Mutating an antibody Fv against NrdH-redoxin

The target is NrdH-redoxin from Actinomycetes: MTVRVRLLTRSGCHLCDDAAEVLARVCGELGERWDSVDVDGDPELRAEYGDQVPVVLLDGREHDSFRVDEARLRADLAR

The starting Fv, with each chain numbered sequentially, is: VH: EVQLVESGGGLVQPGRSLRLSCTASGFTFIPYIMSWVRQAPGKGLEWVAEIVTKLFNYHTEYAESVKGRFTISRDDSKSIVYLQMNSLRTEDTALYYCTRELPFSSSNSSGGTRGLDVWGKGTTVTVSS VL: DIQMTQSPSSVSASVGDRVTITCRASQSIRSHLNWYQQKPGKAPKLLIYAASNLQSGVPSRFSGSGSGTDFTLTISSLQPEDFASYFCQQGYSNPLTFGGGTKVEME

In silico complex, binder last:
């Protein structure tokens, strides 16, 4: 199955931990695959997103930053 | 100046192939989803294909009318989008536009609306016997 | 696929007129509706995204409204440069689909 949801993170990011907990629960309930990517492991990601983490990407598109709107995430995953 | 410039159009016979190129400049190319949209003479707009970013392994999507015949690809090091068009048909005759998808930004509420905010001038493809 | 039905197909208007163009989606697209202007021989230009937000550089006489299935583009006072074709486009799901267009022409 293709990963639909990707969380961009950094070490020591408390908001990233909060976002991951929401994604794990929502994606687990809906049977959707997700993963996380540390932006510091990729110079291009660090340059583009490093000051914006956590960033949630859905189907290749930026969906949320800083916090996950759970209702909107559920609605958009059903699209 | 943000700019998309298409090239590679021309007159070809049915069944032949053509490759379009789109050169991007004036913006950071890598994080943008790129698309092709076509417009047949005197007709409306038809989305043709899209390619997402490296983060999603350059996943591609196609209009049903071109699936299996067209391939979209990108070269991030050169800021170029390609459209390989095989088994061309007369109904593929159109002006082909390269387009950039409007990104989500935390500072505005454009997230996920998939507007096409930058268009090239297009390159004409004519498929005729 | 989500079909976008745009009306009218054309309208004759004079400078200063209020022009209203409608777009209907075959199913709810929430607010994922974009509007474009296209002048003869030119590429489309994004005017409005997310149903009601003006793209940078678009005059305030343009406005958009609607959600769900019914959407409206309004030009409050038509200017000479506004004679063009206008297209709606849903961004809710693939394939992206466009309305058939509305040609606004000089009376």
């Amino acid at each position: 199955m293709t990963v639909r949801v990707r969380l961009l993170t950094r070490s020591g990011c408390h908001l990233c931990d909060d976002a991951a907990e929401v994604l794990a629960r929502v994606c687990g309930e809906l049977g959707e695959r997700w993963d996380s990517v540390d932006v510091d492991g990729d110079p291009e990601l660090r340059a583009e997103y490093g000051d914006q983490v956590p960033v949630v990407l859905l189907d290749g598109r930026e969906h949320d930053s800083f916090r996950v709107d759970e209702a909107r995430l559920r609605a958009d995953l059903a699209r | 100046e943000v700019q998309l410039v298409e090239s590679g159009g021309g007159l070809v016979q049915p069944g032949r192939s053509l490759r379009l190129s789109c050169t991007a400049s004036g913006f950071t190319f890598i994080p943008y989803i790129m698309s092709w949209v076509r417009q047949a003479p005197g007709k409306g707009l038809e989305w043709v294909a899209e390619i997402v970013t490296k983060l999603f392994n350059y996943h591609t999507e196609y209009a049903e009318s071109v699936k299996g015949r067209f391939t979209i690809s990108r070269d991030d090091s050169k800021s170029i989008v390609y459209l390989q068009m095989n088994s061309l048909r007369t109904e593929d005759t159109a002006l082909y536009y390269c387009t950039r998808e409007l990104p989500f930004s935390s500072s505005n509420s454009s997230g996920g609306t998939r507007g096409l905010d930058v268009w090239g001038k297009g390159t004409t493809v004519t498929v005729s016997s | 696929d989500i079909q976008m039905t745009q009306s009218p197909s054309s309208v004759s208007a004079s400078v200063g007129d209020r022009v209203t163009i409608t777009c209907r989606a075959s199913q709810s697209i929430r607010s994922h509706l974009n509007w474009y202007q296209q002048k003869p021989g030119k590429a489309p230009k994004l005017l409005i995204y997310a149903a009601s937000n003006l793209q940078s550089g678009v005059p305030s006489r343009f406005s958009g409204s609607g959600s769900g299935t019914d959407f409206t583009l309004t030009i409050s006072s038509l200017q000479p440069e506004d004679f063009a074709s206008y297209f709606c486009q849903q961004g809710y799901s693939n394939p992206l689909t466009f309305g058939g267009g509305t040609k606004v022409e000089m009376e």

All structures and effects on binding described here are computed predictions, and none has been measured.

The first mutant is VH F56Y, in CDR-H2, where phenylalanine rests against target R4, R6, L57, D59 and G60. The verdict is reduced predicted binding compared with the parent sequence, meaning the best design so far. The mutant cannot be placed reliably on the target, so it is only a guess that this patch dislikes the added hydroxyl.

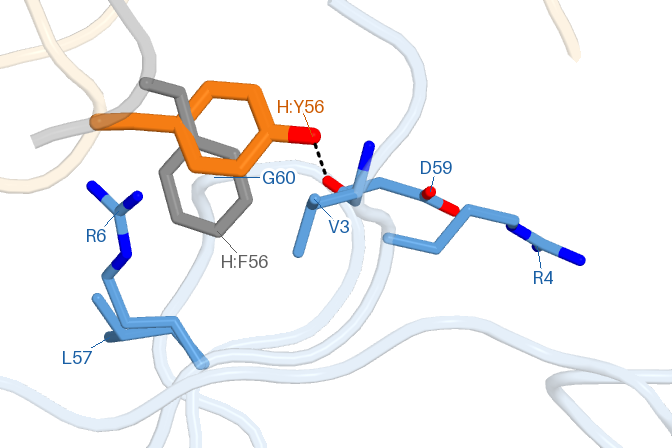
VH F56Y, with the old side chain in gray, the new one in orange, and target V3, R4, R6, L57, D59 and G60 in blue. Here and below, any dashes link polar atoms that lie close in one sampled model; the text counts only contacts that most of the models share.

VH S106T adds a methyl group to a CDR-H3 serine that grazes target S65. Introduced into this binder, it is a neutral change for predicted binding and is not kept. Threonine lies against target D64 and S65, while VH G112 and VL H32 gain contacts with target R79, apparently to little net benefit.

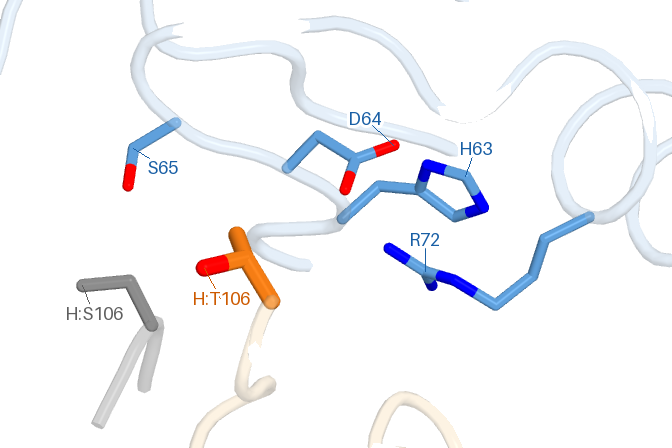
VH S106T near target H63, D64, S65 and R72, with the old binder overlaid on the new pose.

VH I33W enlarges a CDR-H1 isoleucine that leans on target R61. In silico, affinity declines relative to the parent sequence. No dependable bound structure emerges, and the indole may simply be too bulky.

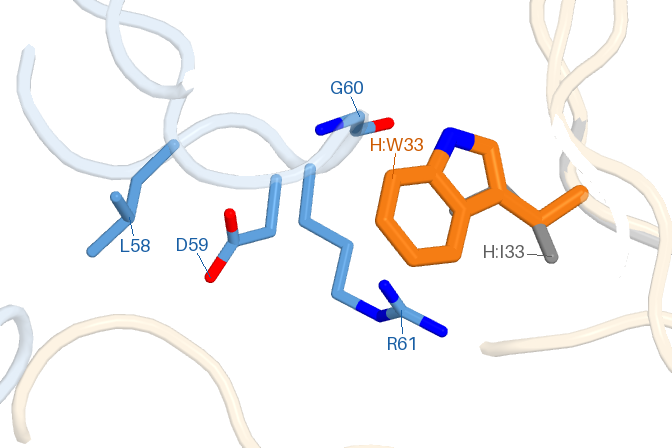
VH I33W overlaid on the earlier pose, beside target L58, D59, G60 and R61.

VL H32D replaces a CDR-L1 histidine that only brushes target R79. Evaluated for its effect on predicted binding, it gets a favorable call and joins the parent sequence. Aspartate forms a salt bridge with R79, and elsewhere VH V52 settles against target G60. Pairing opposite charges is the likely benefit in this setting.

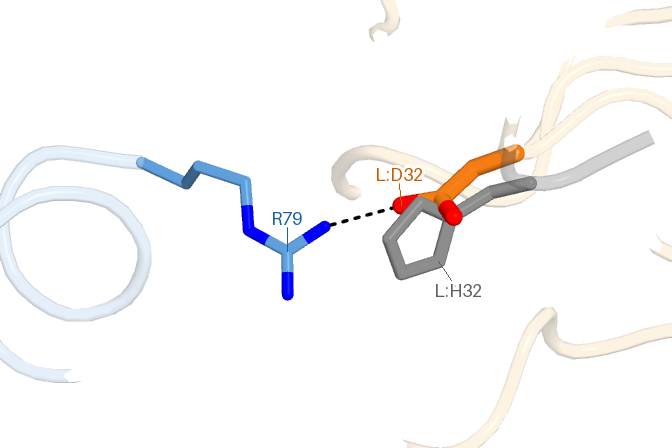
VL H32D beside target R79.

VH I33W is now tried alongside VL D32, again replacing the isoleucine next to target R61. The verdict is greatly reduced predicted binding. The complex is again too uncertain to interpret, though a second failure fits a shortage of room here.

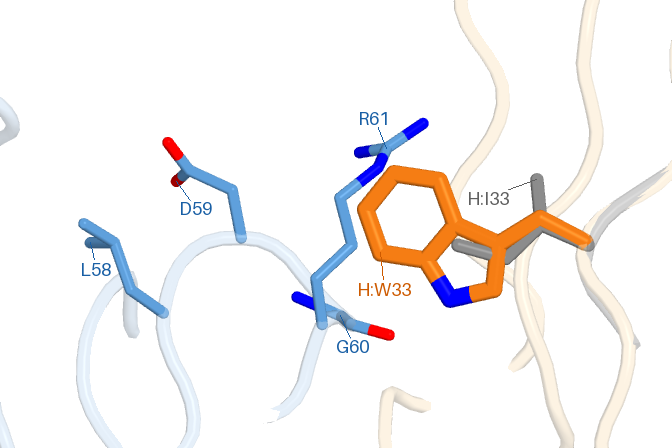
VH I33W superimposed on the parent's pose, with target L58, D59, G60 and R61.

VL R30W changes a CDR-L1 arginine that forms a salt bridge with target D76 while sitting near the positive target R79. In this binder, it is a setback for predicted binding. Tryptophan finds no lasting contact, and VH V52 leaves target G60. The salt bridge seems to be worth more than any relief from repulsion.

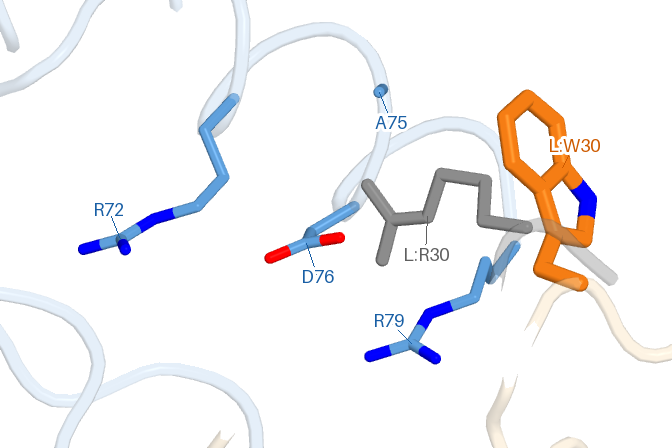
VL R30W with target R72, A75, D76 and R79.

VH E101R reverses the charge of a CDR-H3 glutamate that makes a salt bridge with target R61. The mutation is a major setback for predicted binding. There is no trustworthy model of the complex, but replacing the partner of R61 with another arginine probably turns attraction into repulsion.

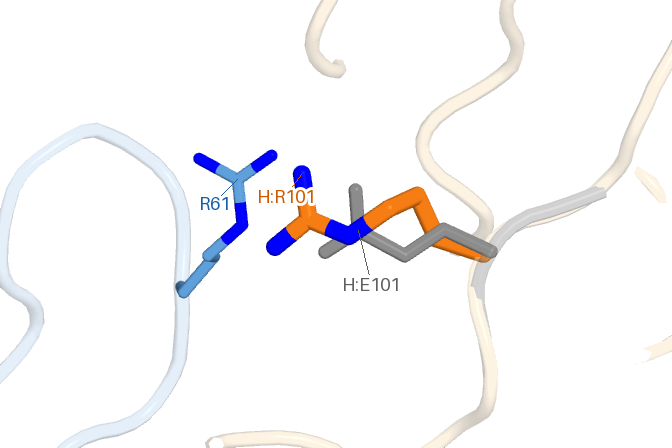
VH E101R overlaid on the earlier pose, beside target R61.

VH F56K puts lysine in place of the ring lying across target R4, R6, L57, D59 and G60. Predicted affinity is flagged as down. The bound arrangement is uncertain, though a flexible, charged chain is plausibly a poor substitute for a broad nonpolar face.

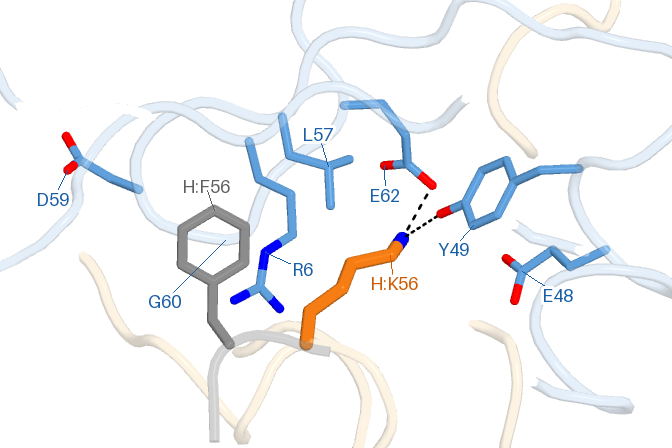
VH F56K with target R6, E48, Y49, L57, D59, G60 and E62.

VH E50Y, in CDR-H2, replaces the other glutamate paired with target R61. In silico, affinity falls far below that of the parent sequence. No convincing pose is found. The lost charge, the bulky ring or both could be responsible.

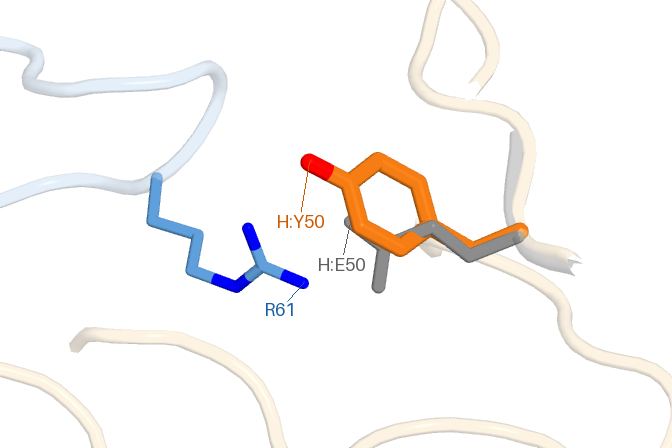
VH E50Y superimposed on the parent's pose, beside target R61.

VH V52D puts an acid at the CDR-H2 valine that touches target G60. The call on predicted binding is strongly unfavorable. The new contacts cannot be read with confidence, but burying a charge against glycine, near the acidic target D59, is likely to be costly.

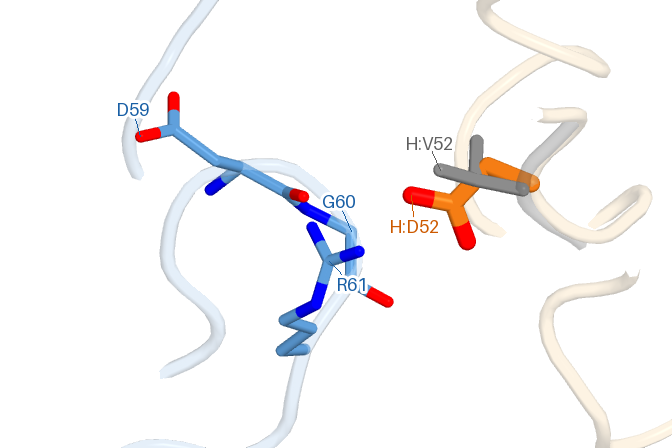
VH V52D overlaid on the earlier pose, with target D59, G60 and R61.

VH I33R swaps the isoleucine against target R61 for arginine. The verdict is reduced predicted binding, with no reliable placement on the target. Charge repulsion may contribute, and together with the tryptophan mutants this suggests that the position suits a compact nonpolar side chain.

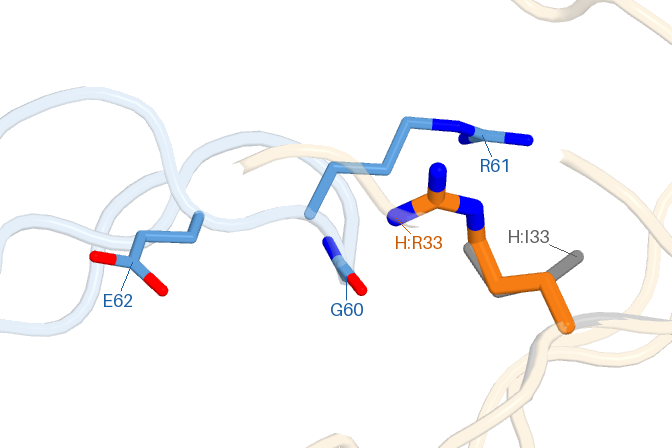
VH I33R superimposed on the parent's pose, with target G60, R61 and E62.

VH P31R replaces a CDR-H1 proline that has no consistent target contact in the current parent sequence. Introduced here, it is an improvement for predicted binding and is carried forward with VL D32. Arginine lies along target E48 and Y49, hydrogen bonds to target Q52 and the E48 backbone, and forms a salt bridge with target E62. VH K54 also pairs with target D42, while VH L55 and F56 reach target Y49 and M1, respectively. A long, positive side chain seems well matched to this acidic surface.

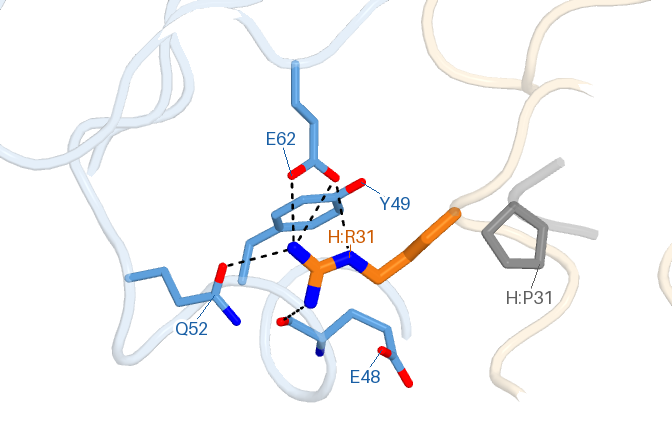
VH P31R with target E48, Y49, Q52 and E62.

VH H59V shortens a CDR-H2 residue that rests on target M1. Predicted affinity is marked down. Valine keeps no stable contact with the target, and VH F56 loses M1 too, so the histidine's reach may help hold the target's N-terminus.

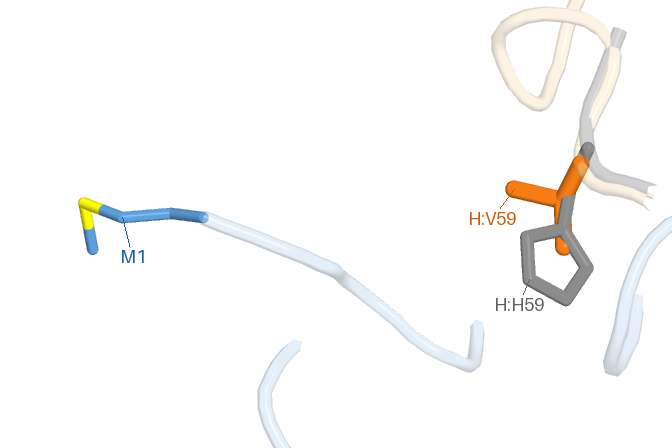
VH H59V beside target M1.

VH I30R places arginine at a CDR-H1 position where isoleucine touches target E48. In silico, this mutant's affinity drops relative to the parent sequence. VH R30 and R31 both form salt bridges with E48, and VH F104 meets target R72. However, VH R31 loses its hydrogen bond to the E48 backbone, and VH K54 parts from target D42. The new interactions may not repay those they displace.

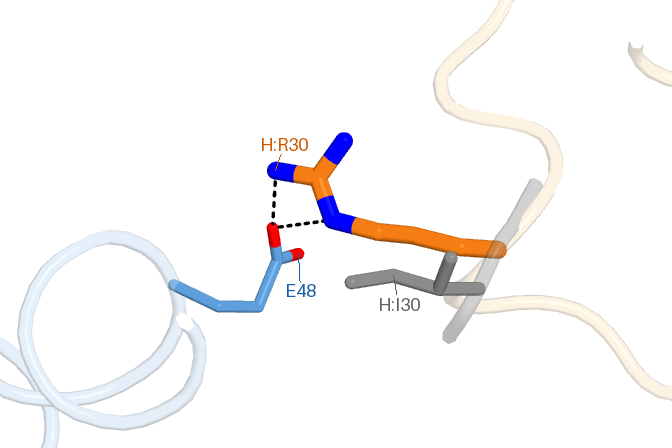
VH I30R beside target E48.

VL Y92D replaces a CDR-L3 tyrosine that lies against target R79. Assessed for predicted binding, it gets a neutral call, and the parent sequence stays as it is. Aspartate remains against R79 and adds a salt bridge and a backbone hydrogen bond to it, while VH R31 pairs with target E48. With VL D32 already next to R79, another acid may have little to offer.

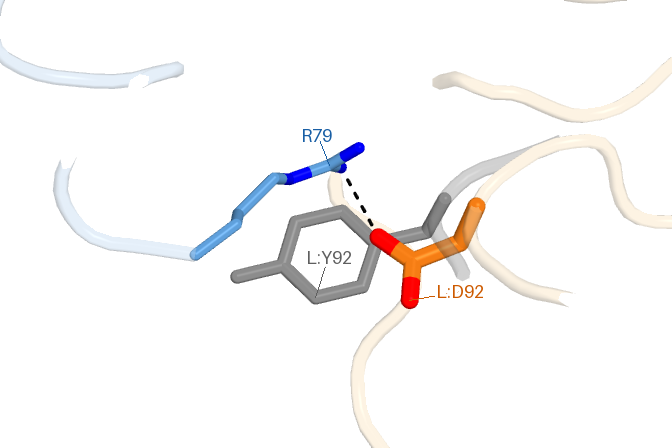
VL Y92D beside target R79.

VH R31Q removes the charge from the arginine that contacts target E48, Y49, Q52 and E62. The verdict is weaker predicted binding. Glutamine touches and hydrogen bonds to E48 alone. VH K54 loses its salt bridges with target D42 and E44, and VH L55 loses target Y49. Since both proline and glutamine trail arginine, its length and charge probably matter.

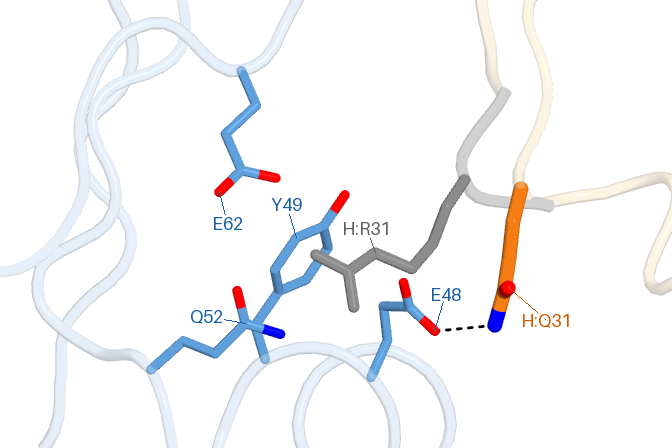
VH R31Q with target E48, Y49, Q52 and E62.

VH F56Y returns on the current parent sequence, where phenylalanine contacts target M1, R4, R6, L57 and G60. Introduced into this binder, it is a setback for predicted binding. Tyrosine sits against target T2, R6, L57, D59 and G60 and hydrogen bonds to the R4 backbone. VH R31 gains a salt bridge with target E48, but VH H59 loses target M1. The hydrogen bond may not cover the cost of taking a hydroxyl out of water, in keeping with the other polar replacements here.

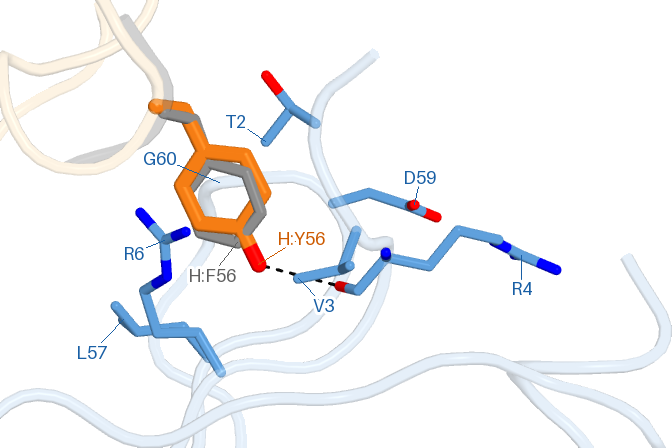
VH F56Y with target T2, V3, R4, R6, L57, D59 and G60.

The next mutant combines VH I30R with VL D32H, replacing the isoleucine against target E48 and the aspartate paired with target R79. Predicted affinity is flagged as up, and both mutations are kept. VH R30 forms salt bridges with target E44 and E48, while the restored VL H32 rests on R79 and hydrogen bonds to it. VH R31 gains a salt bridge with E48 but gives up target Y49, Q52 and the E48 backbone. VH F56 reaches target V3, and VH R114 pairs with target D59.

Alone, VH I30R lowers predicted binding, and in the starting Fv aspartate beats histidine at VL 32. Each mutation's effect therefore appears to depend on the surrounding sequence. A small shift in how the Fv sits is possible, but the contacts do not fully explain the result.

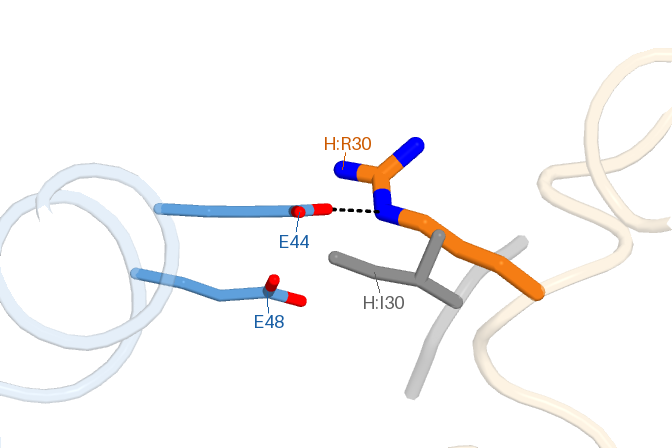
VH I30R with target E44 and E48.

This mutant is the best design overall: VH: EVQLVESGGGLVQPGRSLRLSCTASGFTFRRYIMSWVRQAPGKGLEWVAEIVTKLFNYHTEYAESVKGRFTISRDDSKSIVYLQMNSLRTEDTALYYCTRELPFSSSNSSGGTRGLDVWGKGTTVTVSS VL: DIQMTQSPSSVSASVGDRVTITCRASQSIRSHLNWYQQKPGKAPKLLIYAASNLQSGVPSRFSGSGSGTDFTLTISSLQPEDFASYFCQQGYSNPLTFGGGTKVEME

It differs from the start only by VH I30R and P31R, since VL 32 is histidine again. Its predicted binding is far better than that of the start, with moderate confidence in the modelled interface.

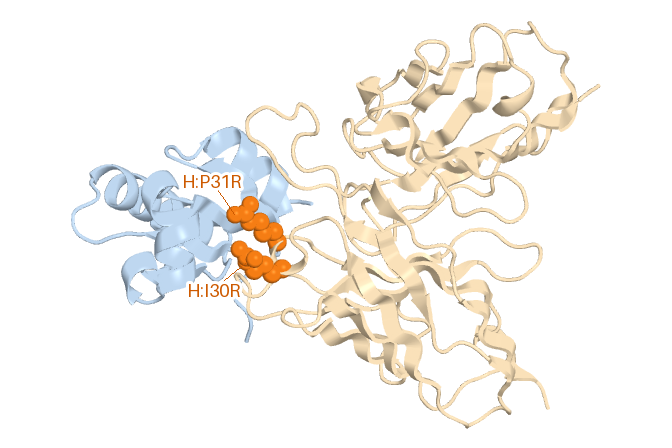
The final complex, with the target in pale blue, the binder in pale orange, and the side chains from VH I30R and P31R as orange spheres.

Against this target, the predictions favor surrounding target R61 with the acids VH E50 and E101 and the compact, nonpolar VH I33. Next to them, they favor hydrophobic side chains: VH V52 against target G60 and VH F56 across the patch around target L57. VH H59 reaches the target's N-terminus where valine does not. VH L55 and F104 also supply nonpolar contacts, though no mutant tests them.

The acidic helix bearing target E44 and E48 favors arginine at VH 31, and at VH 30 when VL 32 is histidine. VL R30 is best kept as the partner of target D76. Target R79 accepts aspartate or histidine at VL 32, depending on context, and a further acid at VL 92 brings no predicted gain.

The predictions argue against removing the acids around target R61, putting bulk or positive charge beside it, and adding polarity at VH 52 or 56. They also suggest judging each new salt bridge or hydrogen bond together with the contacts it displaces.